Engineer: A tryptophan on a helix marks this site on our target, an HxlR family transcriptional regulator. The target sequence is: MKRSQVDGSDNKENISDSQEPYFGYTLSIISGKWKLLIIYYLIKYGTVRYNELQRLLGKITYKTLSSTLKEMQNDGLVHREEYPQIPPKVEYSLTEKGQSLWPIIQEMCQWGENNKEK

The starting antibody Fv, numbered sequentially along each chain, is: VH: QVQLQQSGPRLVRPSQTLSLTCAISGDSISIDFAGSSWIRQSPSRGLEWLGRTKYTSRWRNDYAVSVKSRITVNPDTSRNQFTLQLNSVTPEDTALYYCARSPPGLESPSYDFAYWGQGTLVTVSS VL: QSALTQPASVSGSPGQSITISCTGTSSDVRFLIIYSWYQQHPDKAPKVLLYEGKPASSGVSSRFSGSKSGNTASLTISGLQAEDQADYHCSSLAVNRQLVFGGGTKLTVL

The predicted pose of the binder on its target:
Amino acid sequence: MKRSQVDGSDNKENISDSQEPYFGYTLSIISGKWKLLIIYYLIKYGTVRYNELQRLLGKITYKTLSSTLKEMQNDGLVHREEYPQIPPKVEYSLTEKGQSLWPIIQEMCQWGENNKEK
Amino acid sequence: QVQLQQSGPRLVRPSQTLSLTCAISGDSISIDFAGSSWIRQSPSRGLEWLGRTKYTSRWRNDYAVSVKSRITVNPDTSRNQFTLQLNSVTPEDTALYYCARSPPGLESPSYDFAYWGQGTLVTVSS
Amino acid sequence: QSALTQPASVSGSPGQSITISCTGTSSDVRFLIIYSWYQQHPDKAPKVLLYEGKPASSGVSSRFSGSKSGNTASLTISGLQAEDQADYHCSSLAVNRQLVFGGGTKLTVL
């Protein structure tokens, strides 16, 4: 077993110098075009199959949706369940952590309501 | 169309288990994304959602926080029905109990209770 | 205790329009994003009227309409009729798959 020494280059991985650490963490897990939309649909519909989620999101590519869901799973936001049938079914739902983002999404919806009107 | 028929006792003693049954006709309980819920109503509390079972490749249950430690909602696919079991009842559980179903699929969100049973008034008293 | 607040009663005369409000008061339902309206006649089960401000089915009269501004959703009944006399309930989806109902509003048609 070999422990590597501390790498000085690691000090550059959090490059947002002005970010508060908790805001920076939140930004790191919800950033991107699709993640909050995915959370919204999983809140609204509960459990959604992969192809249904792709259809709800519209113009998202298979590669983008797959990588986005993988990131969300790694961040503990979504639960992935695969059912071994032909063709295979893959379903997504929110974890308790993912569900806890609902108040933030509600504020975003309200901001949109206030600002979309002419 | 879809019809829900409730059955079960109208009087339950404190500390006992309240058990109610909701039979479904015109629809299968295991249709994907259709939720099957129990909701109760009392003068002091109004309408209260208690819990739901829903089939999406497996049975998934959600329960109201206020009763989560005492409630079970069970599907019975062979009889096309679902049950409410509420343990350790007190007089505060006296209410009119309804079963309800949401439509299947993503075109009708699962939280619009489109079909309701006739209601069962349950009294919890000594 | 309800996270959704409704007036206890409202009244109106036939032909008038009336509005019933539903105000979110807890952080997880405050803005009423996923919400519904139900009508309940005496001794009957509730019947869904509106989902997110739109008719829940083609059988819902166009006299029932919904709107929302901020924390408050409104159910408007135009051309009030005697058969509209009923209790009206709002509901909203909250966090962790919780559903909440308002306290209900009794509509009296004079």

Analyst: Light-chain loops surround that residue, target Trp102. Every structure and outcome we discuss is a prediction, with no measurement behind it.

Engineer: What happens with light Ile33Trp? In CDR-L1, the isoleucine rests against target Trp102, Gln106 and Cys109.

Analyst: Predicted affinity falls. The tryptophan keeps only Cys109, and light Arg30 loses its salt bridge to target Glu107. The bulky ring probably displaces the loop.

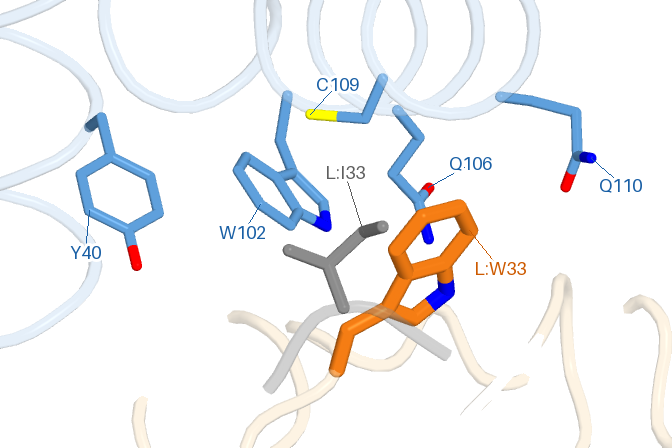
Light Ile33Trp near target Trp102, Gln106 and Cys109, with the old side chain gray, the new one orange and target residues blue. Each close-up shows one of several predicted models, with close polar atoms joined by dashes; the text goes by what most predictions agree on, which may be fewer bonds.

Engineer: And heavy Thr56Lys + light Glu52Tyr? The threonine touches target Thr47, and the glutamate pairs with target Lys44.

Analyst: Together they are predicted to weaken binding greatly, and no reliable pose emerges. Losing the salt bridge is a plausible cause, but neither substitution is tested alone.

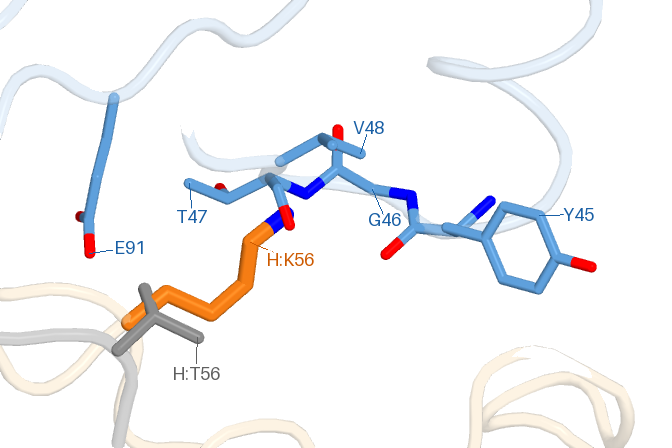
Heavy Thr56Lys, laid onto the parent's pose, near target Thr47 and Glu91.

Engineer: What about heavy Ser57Lys? This CDR-H2 serine lies against target Tyr83 and hydrogen-bonds to Lys89 and Glu91.

Analyst: It is computed to be unfavorable. Lysine forms a salt bridge with target Glu81 but gives up the serine's contacts, and heavy Arg60 leaves target Thr47. A small polar group seems to suit these strands better.

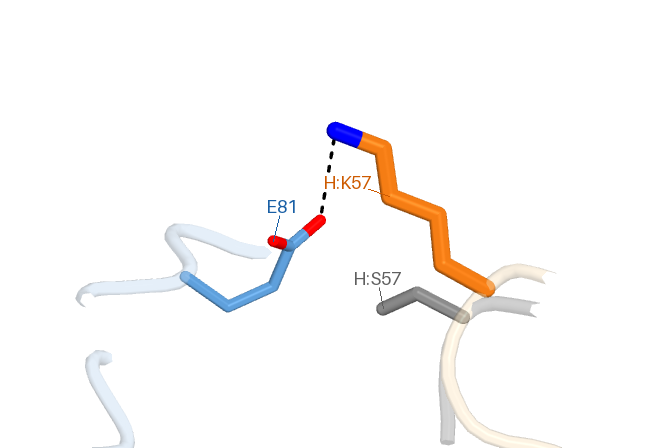
Heavy Ser57Lys beside target Glu81, with the old binder laid onto the new pose.

Engineer: Take heavy Arg58Tyr + light Phe31Ser. The arginine pairs with target Glu81 and hydrogen-bonds to Tyr83, while the phenylalanine covers target Gln106, Glu107 and Gln110.

Analyst: Predicted affinity falls sharply, leaving no dependable pose. The pair removes both a charge partner and a broad nonpolar surface, and either loss could matter.

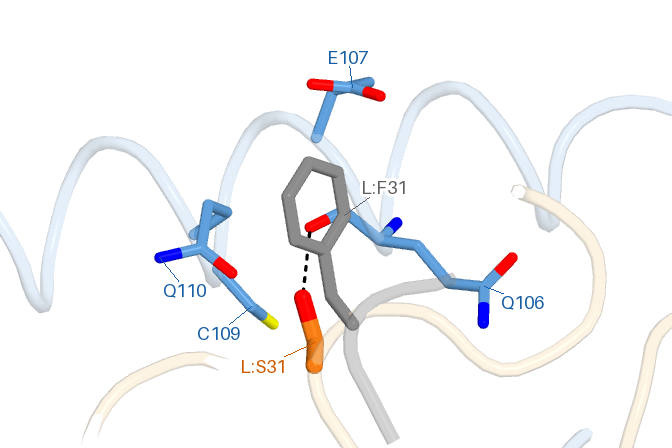
Light Phe31Ser with target Gln106, Glu107 and Gln110.

Engineer: Does light Val29Ala matter? The valine only grazes target Gln106.

Analyst: Predicted affinity is about level. Alanine makes no stable target contact, so there is apparently little to lose here. The starting design remains the parent sequence.

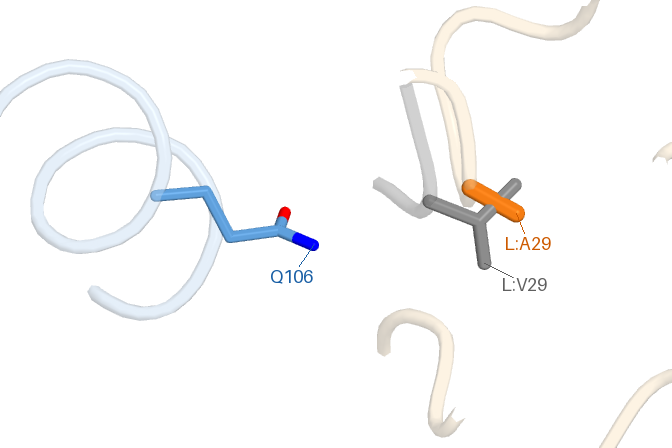
Light Val29Ala near target Gln106.

Engineer: How does light Ile34Phe fare? The isoleucine touches target Lys44 and Trp102.

Analyst: It is predicted to strengthen binding and joins the parent sequence. Phenylalanine keeps both contacts and adds target Tyr40 and Ile43, probably filling a largely nonpolar patch more completely.

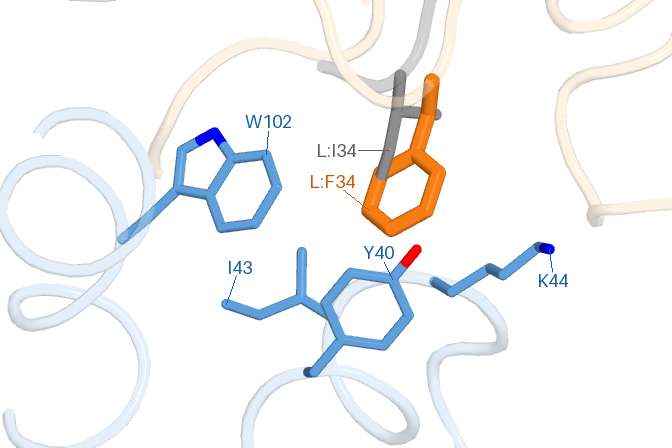
Light Ile34Phe among target Tyr40, Ile43, Lys44 and Trp102.

Engineer: And heavy Thr56Arg + light Phe31Leu? The threonine now just brushes target Thr47, Tyr83 and Glu91. The phenylalanine spans target Gln106, Cys109, Gln110 and Glu113.

Analyst: Computed affinity hardly moves, so the parent sequence stays. Arginine pairs with target Glu52 and hydrogen-bonds to the Thr47 backbone, but approaches the like charge of target Arg49. Leucine keeps only Gln106 and Gln110. Gains and losses may cancel.

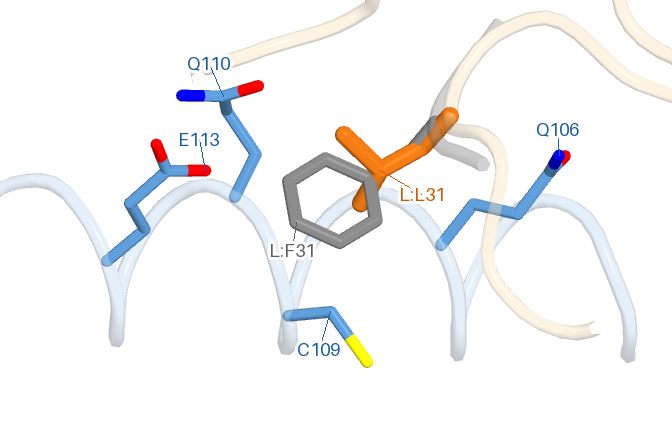
Light Phe31Leu with target Gln106, Cys109, Gln110 and Glu113.

Engineer: In CDR-H3, heavy Ser110 scarcely reaches target Lys44. What does heavy Ser110Thr do?

Analyst: It is computed to be neutral and is not kept. Threonine merely skims target Lys44 and Tyr45, so its extra methyl seems to add little.

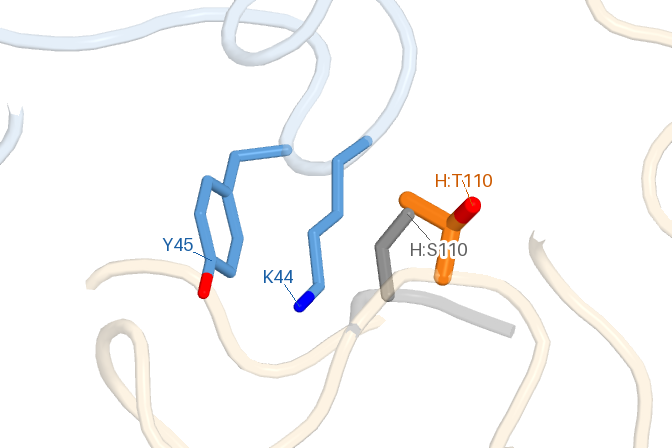
Heavy Ser110Thr near target Lys44 and Tyr45.

Engineer: What about light Leu93Val in CDR-L3, where leucine leans on target Ile43?

Analyst: This trial is predicted to weaken binding. Valine has no lasting target contact, likely because it is too short to reach the helix.

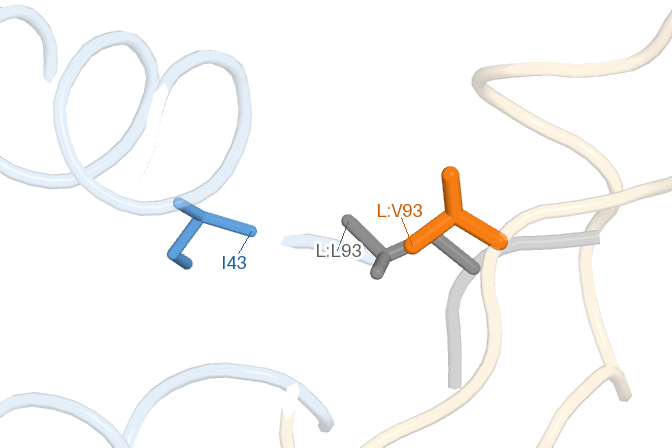
Light Leu93Val near target Ile43.

Engineer: And heavy Ser110Arg, replacing that same serine at the edge of target Lys44?

Analyst: It is computed to be strongly unfavorable. There is no trustworthy pose to explain why, though a long, positive side chain could crowd the interface or repel the lysine.

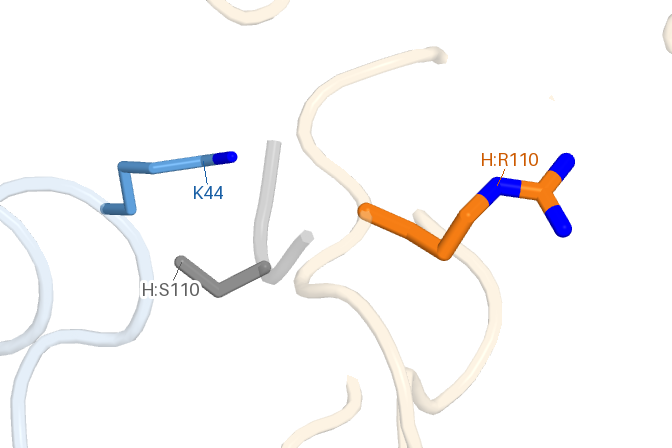
Heavy Ser110Arg with target Lys44.

Engineer: Light Arg97 makes only glancing contact with target Gly46 and Gln99. How does light Arg97Gln do?

Analyst: Predicted affinity rises, and the substitution is carried forward. Glutamine settles against Gly46 and hydrogen-bonds to the backbone of target Ile43. A shorter, neutral amide seems to fit this helix end better.

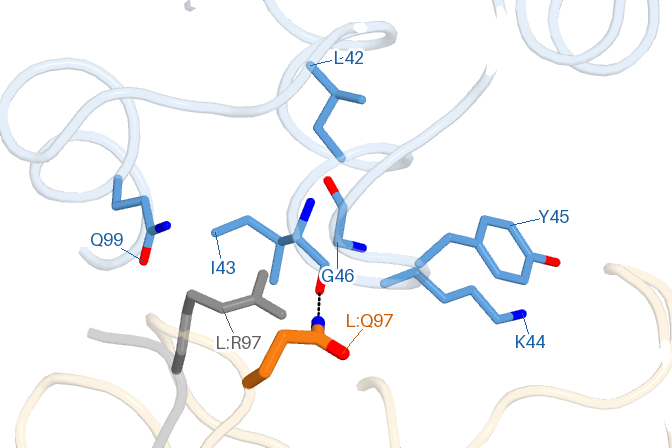
Light Arg97Gln near target Ile43, Gly46 and Gln99.

Engineer: Consider light Leu93Asp + light Val95Leu. The leucine now rests on target Lys44, and the valine on target Gln99 and Trp102.

Analyst: Predicted affinity falls steeply. Aspartate only grazes Lys44 and Trp102, forming no salt bridge, and the new leucine keeps just Trp102. Light Phe31 loses contacts too. As with light Leu93Val, lost nonpolar reach may contribute, though this trial cannot separate the two substitutions.

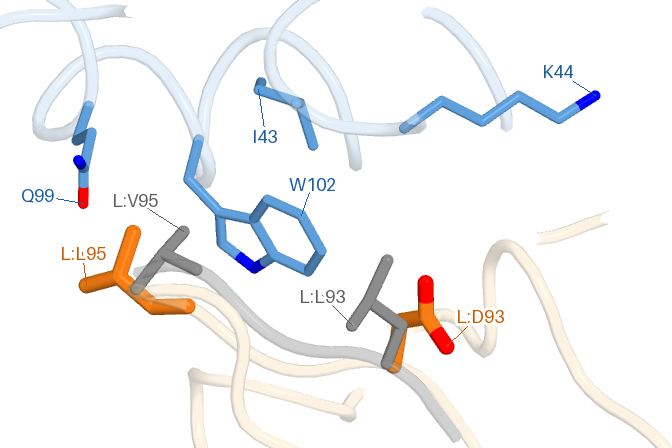
Light Leu93Asp + light Val95Leu with target Ile43, Lys44, Gln99 and Trp102.

Engineer: What of heavy Arg60His + heavy Ser110Pro? The arginine touches target Thr47, pairs with Glu81 and Glu91, and hydrogen-bonds to Tyr83. The serine now has no consistent contact.

Analyst: The pair is computed to be favorable, and both enter the parent sequence. Histidine gives up the salt bridges but keeps Thr47 and hydrogen-bonds to Glu91. Proline meets target Tyr45 in place of heavy Pro109 and may stiffen the loop. Either substitution could account for the gain.

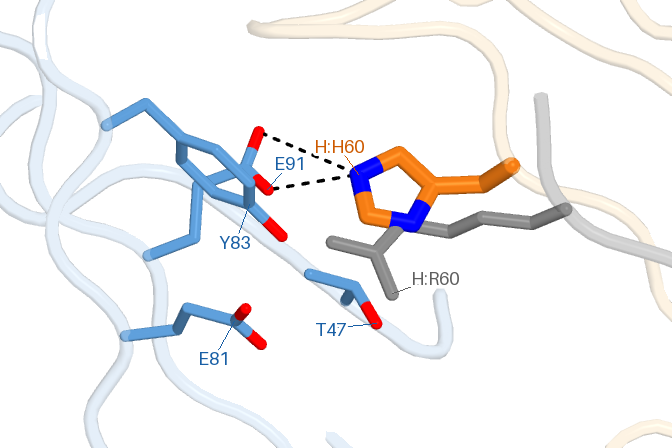
Heavy Arg60His among target Thr47, Glu81, Tyr83 and Glu91.

Engineer: And heavy Phe33Tyr + light Ser27Arg? The phenylalanine lies against target Val48 and Glu52, and the serine's backbone hydrogen-bonds to target Gln106.

Analyst: They are predicted to strengthen binding, and both are kept. Tyrosine contacts target Arg49 and Glu52 and hydrogen-bonds to the Arg49 backbone. The new arginine retains the bond to Gln106 and reaches target Pro103. Both additions plausibly help, but their shares are unknown.

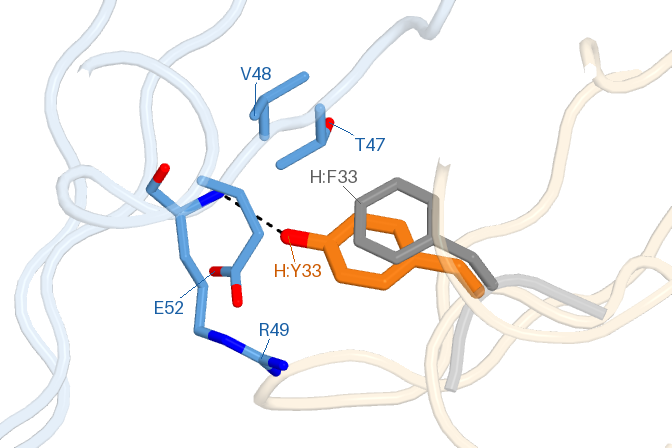
Heavy Phe33Tyr near target Val48, Arg49 and Glu52.

Engineer: How about heavy Tyr111Phe + light Phe31Asn? The tyrosine brushes target Lys44, and the phenylalanine covers target Gln106, Glu107 and Gln110.

Analyst: Predicted affinity falls. Heavy Phe111 has no stable contact, while asparagine keeps Gln106 and hydrogen-bonds to Gln110 but loses Glu107. A small polar group may replace the ring poorly, although the lost tyrosine hydroxyl could also matter.

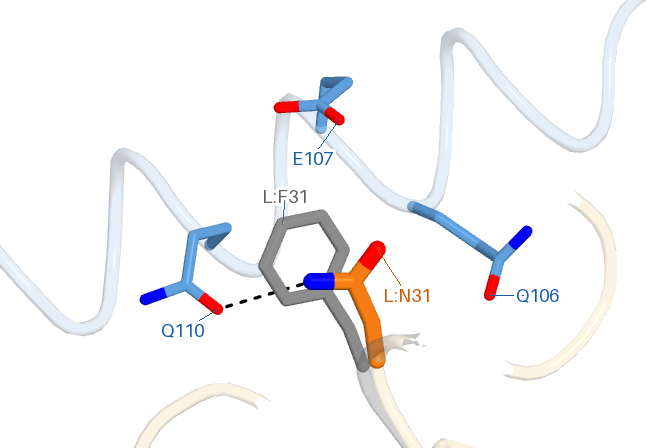
Light Phe31Asn with target Gln106, Glu107 and Gln110.

Engineer: Which design ranks highest overall?

Analyst: The one carrying heavy Phe33Tyr + Arg60His + Ser110Pro and light Ser27Arg + Ile34Phe + Arg97Gln. Its predicted affinity is far above the starting design's, and its interface is modelled with confidence. Its sequence is: VH: QVQLQQSGPRLVRPSQTLSLTCAISGDSISIDYAGSSWIRQSPSRGLEWLGRTKYTSRWHNDYAVSVKSRITVNPDTSRNQFTLQLNSVTPEDTALYYCARSPPGLESPPYDFAYWGQGTLVTVSS VL: QSALTQPASVSGSPGQSITISCTGTSRDVRFLIFYSWYQQHPDKAPKVLLYEGKPASSGVSSRFSGSKSGNTASLTISGLQAEDQADYHCSSLAVNQQLVFGGGTKLTVL

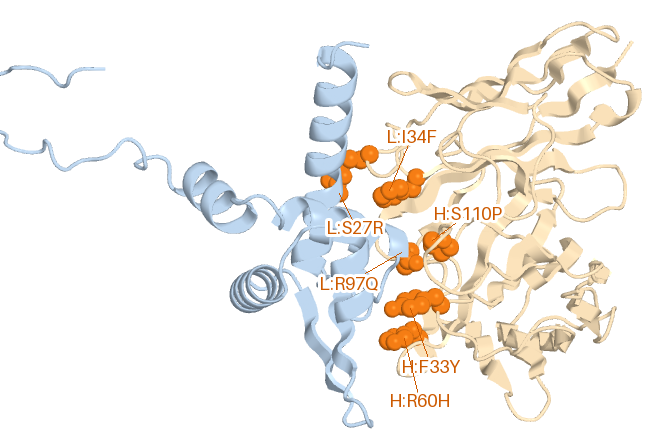
The whole final complex, with the target pale blue, the binder pale orange and side chains that differ from the start as orange spheres.

Engineer: So what does this target want from a binder?

Analyst: Around target Trp102 and the neighboring helix, the predictions favor nonpolar side chains of matched size: phenylalanine at light 34, isoleucine over tryptophan at light 33, and leucine over valine at light 93. They also favor glutamine at light 97, bonding to the target backbone, and serine over lysine at heavy 57, beside target Glu91. Each of those preferences rests on a single substitution.

Paired trials give less certain support for a large nonpolar residue at light 31, and for salt bridges from light Glu52 to target Lys44 and from heavy Arg58 to target Glu81. The same caution applies to heavy Tyr33, His60 and Pro110, and to light Arg27. The predictions argue against arginine at heavy 110, and against trading broad nonpolar contact for small polar groups at light 31 or 93.